# Designing a minibinder for a primosomal protein N domain

The target is the Primosomal protein N C-terminal domain-containing protein from Clostridiales bacterium.

Target sequence: MYETENIIRKALNYPPYMDMLQIRILSYNEEKVKKVARKLKLTFDKMKEELLEKQREILENMNIDEDIRKRRIIEDNILKLKNMRIYDEVPFRIDKIMNQYYWKIIIKCNLNTYIAKAISYVVEKMGTDKDPLISVDLNPQNI

Starting binder: MSDEEIIQEQFDEMDKAIDRAAELVQRDDKKHDKKHDDDEDKDDDGKDDKKVKRKFDAEKLLKKLEKKVARRQQ

In silico complex, binder last:
Amino acid sequence: MYETENIIRKALNYPPYMDMLQIRILSYNEEKVKKVARKLKLTFDKMKEELLEKQREILENMNIDEDIRKRRIIEDNILKLKNMRIYDEVPFRIDKIMNQYYWKIIIKCNLNTYIAKAISYVVEKMGTDKDPLISVDLNPQNI
Amino acid sequence: MSDEEIIQEQFDEMDKAIDRAAELVQRDDKKHDKKHDDDEDKDDDGKDDKKVKRKFDAEKLLKKLEKKVARRQQ
């Protein structure tokens, strides 16, 4: 009779609201891949911390007369930042014949415009290096 | 004030936070003094052109992510 927790957990983990981004870092030099992947992971972590702190500060300093719509937007950003999971960088198994090394970072999150922009901007800041090459795959195997 | 104006204000705050985070991480790279080694990697002038020659296109990524957001509203 108390087995409904399993159903509730499935409903909370409903796929339409949870996206997965796979960020891939590629180079012929594995040490470069590892360093850039770690830098990218640390940057995402710091981004999440900084953005959460600033969004909470804005919400806390909001006057009663502030637009209720602005409040709801900031609250949505905070919720989605809190739910963002940034996984540690790990290697991808690849064909060694070409001397190419892939590492990946997975981000699971609920996308809105704010989250999408934040992730895109971090990758832009790191992706201006010509080596290693960074690419992003959205929901590679998510049903 | 429109939703778009509110969101744009949040982007200005976001950019500052991300720029600072990227700077701190890049400073770790400078402690390694690898910048001069990167110049020497240029000796490979274009022999890797079939695998790596495209700059990351952040606008294309953002558009792809925004399409996903719109689809989930069906």

Every structure and outcome described here comes from computer prediction rather than measurement.

## The binder's loop and third helix

Binder F56 rests against target V123. Is the mutation F56W likely to make the binder stickier? No, it is likely unchanged, so the starting design remains the reference, the design to beat. Tryptophan finds no lasting partner, but binder R54 now meets target G127, perhaps compensating.

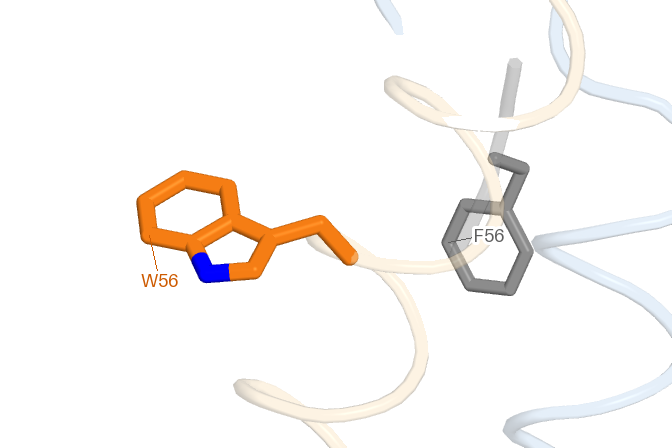
F56W, with the old binder (gray side chain) overlaid on the new pose (orange); target residues, blue in close-ups, are too distant to appear. Dashes in these pictures mark polar contacts in a single prediction; a bond that most other predictions lack is treated as absent in the text.

Binder R54 has no stable partner in the reference, while L62 lies against target A116 and K117. Does R54K/L62F still hold on as well? Yes, it is predicted to hold even better, and becomes the reference. F62 adds target T113 and a backbone hydrogen bond to S120; the lysine only grazes target T128. The ring plausibly covers more surface, though neither mutation is tested alone.

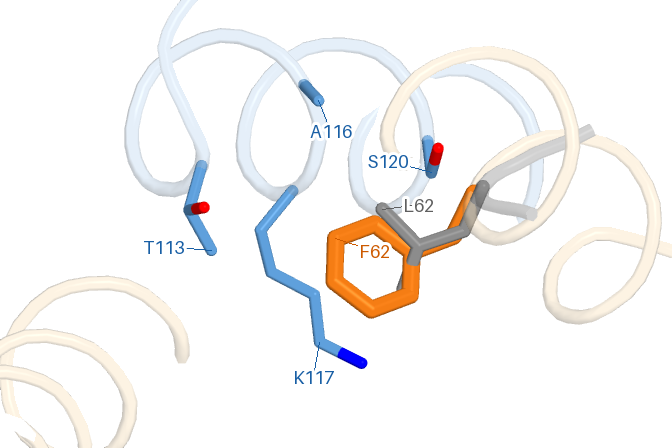
L62F with target T113, A116, K117 and S120.

## The middle of the first helix

Binder M14 reaches target L51, Y114, K117, A118 and Y121. Does M14I loosen the hold? Yes, the predicted hold is reduced, and methionine stays. Isoleucine loses target L51 and Y121, suggesting that its branched shape fits this hollow less well.

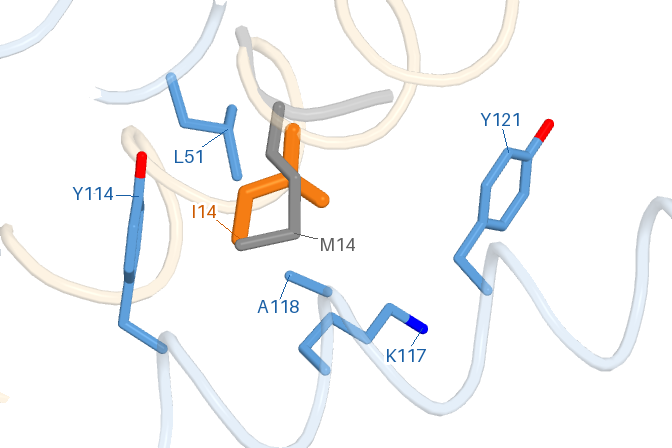
M14I with target L51, Y114, K117, A118 and Y121.

Binder A21 touches target K46, and K55 has no regular contact. Where does A21I/K55R land relative to the reference? Above it in the prediction, so both mutations carry forward. I21 spans target T43, K46, M47 and E50, while R55 merely brushes T128 and D129. Filling space that alanine leaves empty is the likelier explanation, although the arginine may contribute.

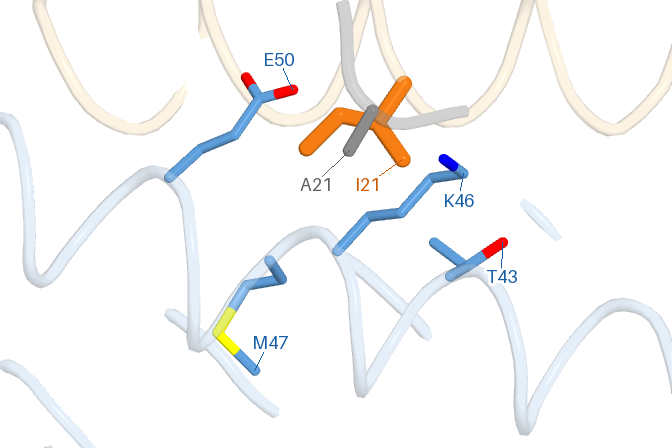
A21I with target T43, K46, M47 and E50.

Binder I18 nestles among target M47, A118, Y121, V122 and K125; A22 skims K125 and M126. What happens to binding in I18L/A22Y? It likely goes down, and the pair is dropped. Tyrosine leans more fully on target K125 and M126, but leucine loses A118 and K125. The pocket may prefer isoleucine's shape, or the bulky ring may disturb the fit.

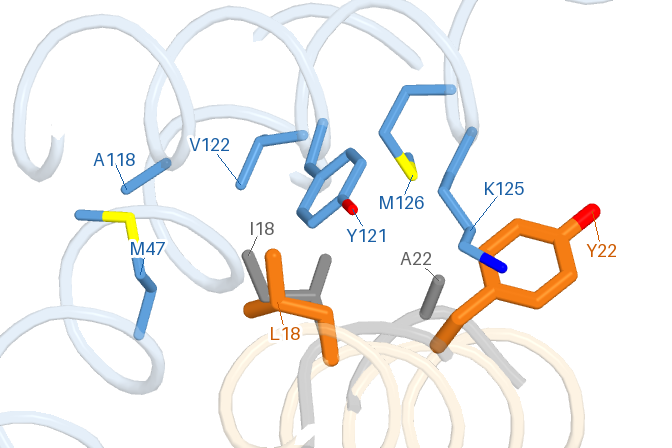
I18L/A22Y with target M47, A118, Y121, V122, K125 and M126.

The next candidate alters the same enclosed I18 along with binder D28, which has no steady partner. Does I18Q/D28W reduce affinity? Yes, predicted affinity falls sharply, and the reference stands. Glutamine only brushes target Y121 and K125, while tryptophan lies across K35, R38, K39 and L42. Placing a polar amide at a greasy pocket probably costs more than the new surface repays.

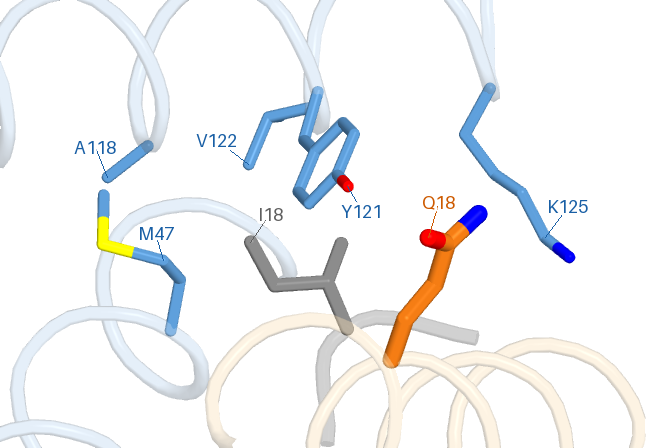
I18Q with target M47, A118, Y121, V122 and K125.

Binder M14 still bridges target L51 and the helix bearing Y114 and Y121. Is M14V likely to make the binder stickier? No, it is likely unchanged, and is not adopted. Valine keeps target L51, Y114 and A118. Retaining L51 may be why it fares better than isoleucine; side-chain length alone cannot explain the difference.

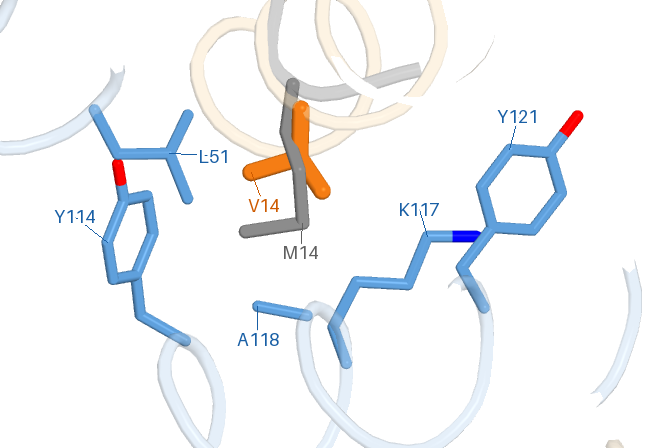
M14V with target L51, Y114, K117, A118 and Y121.

## Charges and flanking contacts

Binder D15 touches target Y121 and forms a salt bridge with K125; R72 contacts target Y17 and pairs with the target's D19. Does D15E/R72E hold on as well as before? Yes, about as well in the prediction, leaving the reference in place. E15 switches to target K117, while E72 faces the like charge of target D19. These bridges seem adaptable or dispensable, perhaps because water screens them.

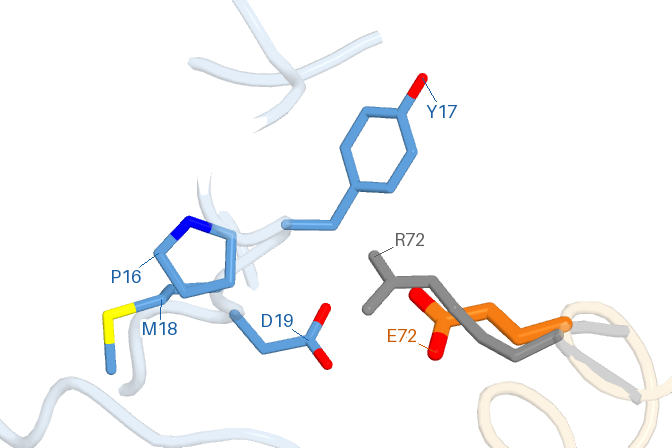
R72E with target P16, Y17, M18 and D19.

Binder K64 grazes target V136 and L138, and V69 sits against L111 and N112. Does K64L/V69L weaken the grip? Yes, the modelled grip weakens, so neither is kept. L64 has no lasting contact, and L69 meets the same partners as valine. The extra hydrophobic character apparently buys nothing, but the contacts do not reveal which mutation hurts.

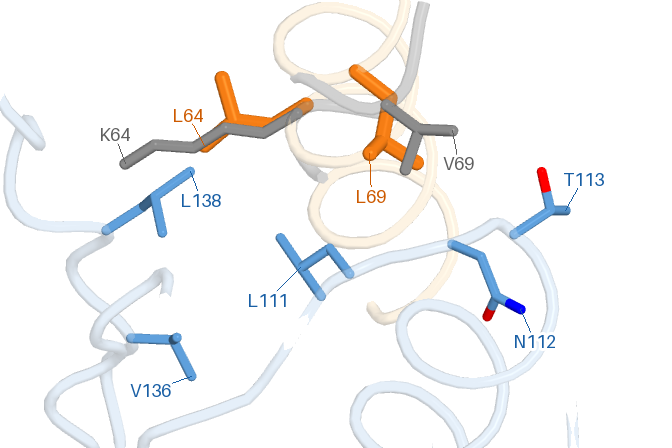
K64L/V69L with target L111, N112, T113, V136 and L138.

Binder I6 lies on target K70 and I73, while D15 retains its contacts with target Y121 and K125. Where does I6M/D15K land? On par with the reference as computed, so it is set aside. M6 adds target R69; K15 keeps Y121 but sits near the positive K117. Position 15 again looks tolerant, although opposing effects could cancel.

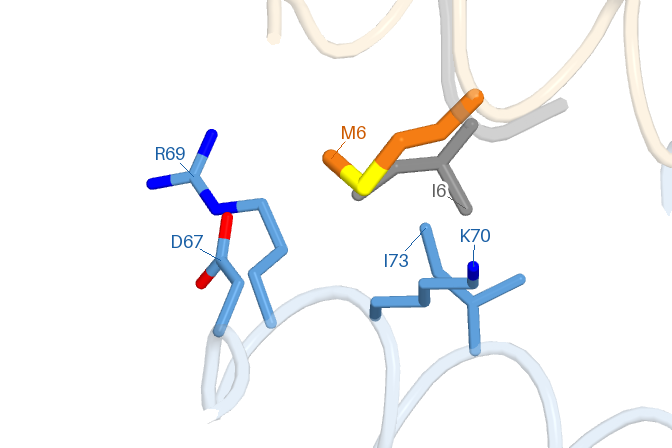
I6M with target D67, R69, K70 and I73.

Binder K53 has no consistent partner, whereas L61 presses on target S120 and V136. What happens to binding in K53R/L61Q? It likely goes down, and the candidate is discarded. R53 remains unengaged, and Q61 only skims leucine's partners. Losing nonpolar packing against the target's strand is the probable cause.

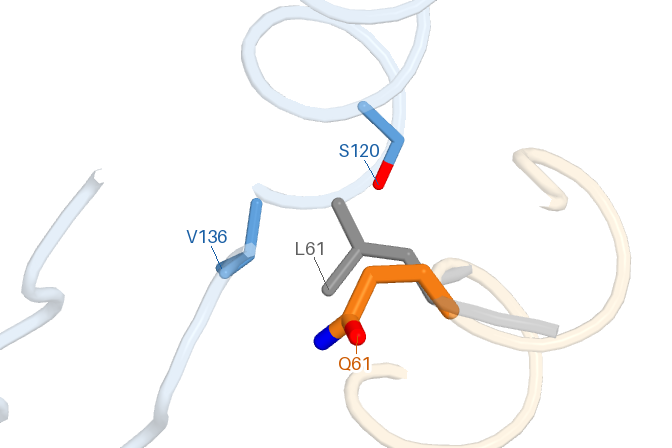
L61Q with target S120 and V136.

Binder Q26 contacts target M126, and D29 forms salt bridges with K35 and K39. Does Q26P/D29K reduce affinity? Yes, computed affinity decreases, and both original residues stay. P26 just grazes target L42, and K29 loses both bridges. Proline can distort a helix and lysine should repel its target counterparts, so either could be responsible.

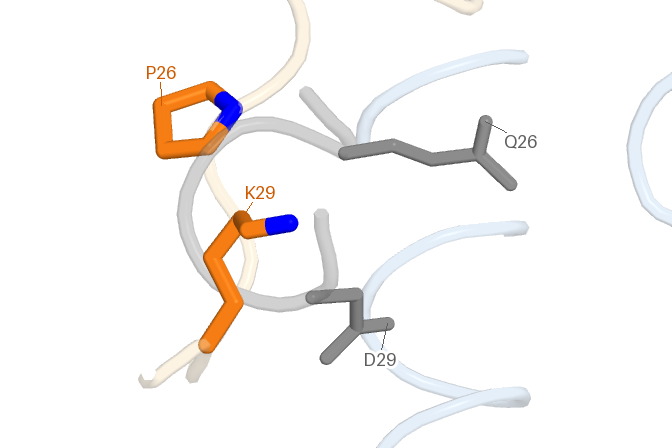
Q26P/D29K, with the old binder overlaid on the new pose and no target residue near enough to draw.

## Helix faces and their margins

Binder I21 covers target T43, K46, M47 and E50, while F62 covers T113, A116 and K117. Is I21Y/F62E likely to make the binder stickier? No, it is likely far less sticky, and is rejected. The prediction yields no reliable bound arrangement, so contacts cannot explain the drop. Tyrosine might be too large, or glutamate poorly suited to the surface the phenyl ring covers.

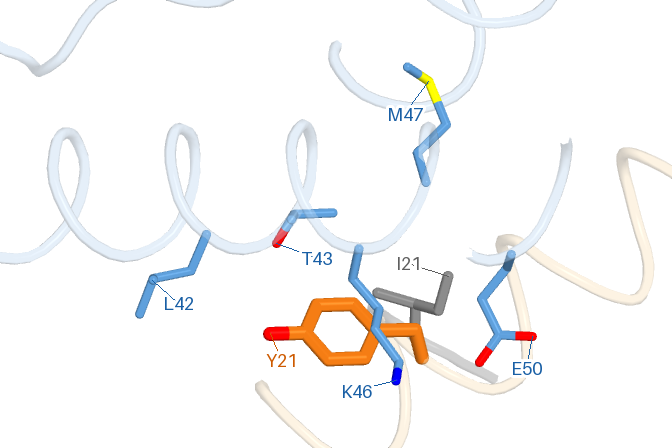
I21Y with target L42, T43, K46, M47 and E50.

Binder A58 leans on target E124. Does A58G still hold on as well? Yes, and even better by prediction, making it the new reference. Glycine only brushes target S120 and E124, but binder K54 gains a backbone-to-backbone hydrogen bond with target D129, and binder R55 settles on target E124. Removing the methyl group may let the adjoining loop fit more closely.

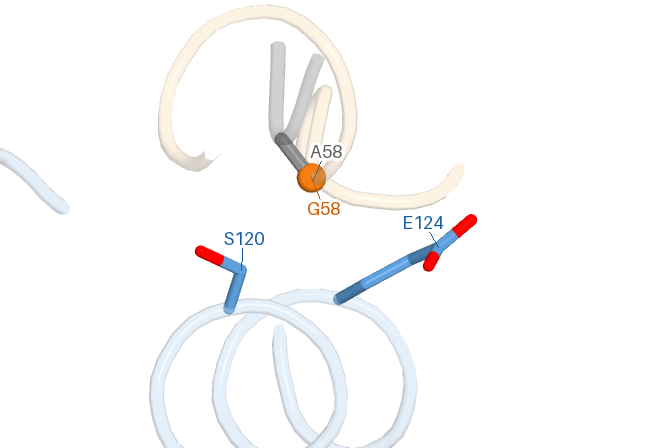
A58G with target S120 and E124.

Binder A17 makes slight contact with target L51. Does A17I reduce the hold? No, the predicted hold is essentially unaffected, and alanine stays. Isoleucine reaches target L51 and the target's K54, which also pairs with binder E13. Extra contacts evidently need not bring a gain, possibly because these lie at the rim.

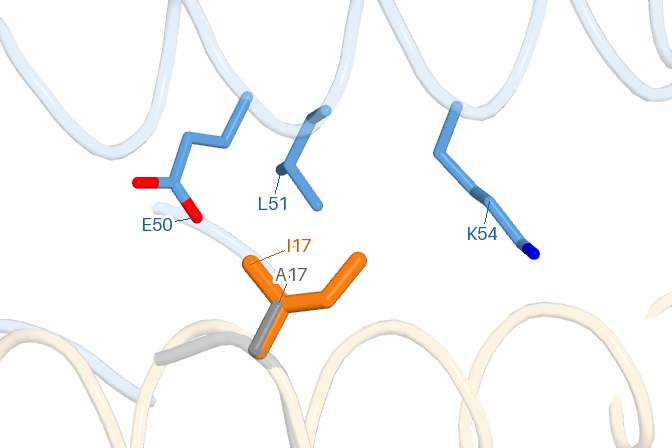
A17I with target E50, L51 and K54.

Binder K42, in the second helix, has no persistent target contact. Where does K42H land relative to the reference? Level with it in the prediction, so it is not taken up. Histidine finds no partner either, consistent with a position outside the interface.

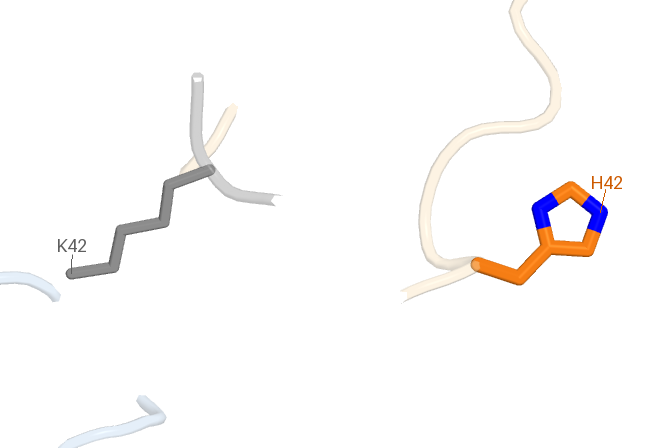
K42H, with the old binder overlaid on the new pose and no target residue within drawing range.

## What this target wants

The best design overall carries A21I/R54K/K55R/A58G/L62F. It is predicted to bind far better than the starting design, with a confidently modelled interface.

Final binder: MSDEEIIQEQFDEMDKAIDRIAELVQRDDKKHDKKHDDDEDKDDDGKDDKKVKKRFDGEKLFKKLEKKVARRQQ

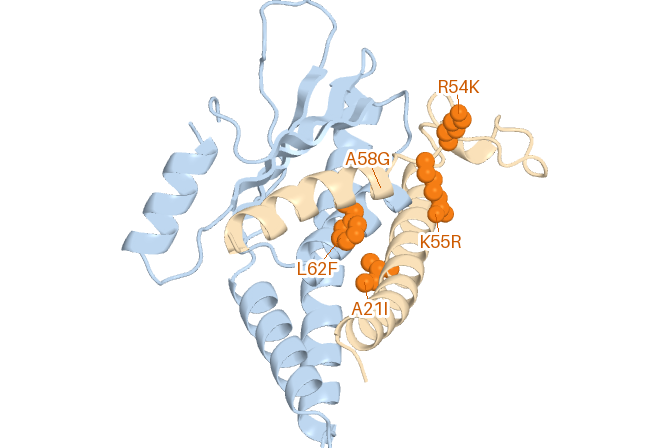
The final complex, with the target pale blue, the binder pale orange and side chains that differ from the start as orange spheres.

The predictions favor well-fitted nonpolar side chains on two binder helices. On the first, these are methionine or valine at 14, isoleucine at 18 against target M47, A118 and V122, and isoleucine at 21. On the third, they are leucine at 61 and phenylalanine at 62, with glycine at 58 beside the loop. Binder F11 and L65 also pack against the target but are never varied.

An acidic residue at binder position 29 appears to suit target K35 and K39, while charge at 15 and 72 seems less critical. The predictions discourage isoleucine at 14, polar or charged replacements at 18, 61 and 62, and proline at 26. Apart from the results at 14 and 58, these preferences rest on paired mutations and remain inferences.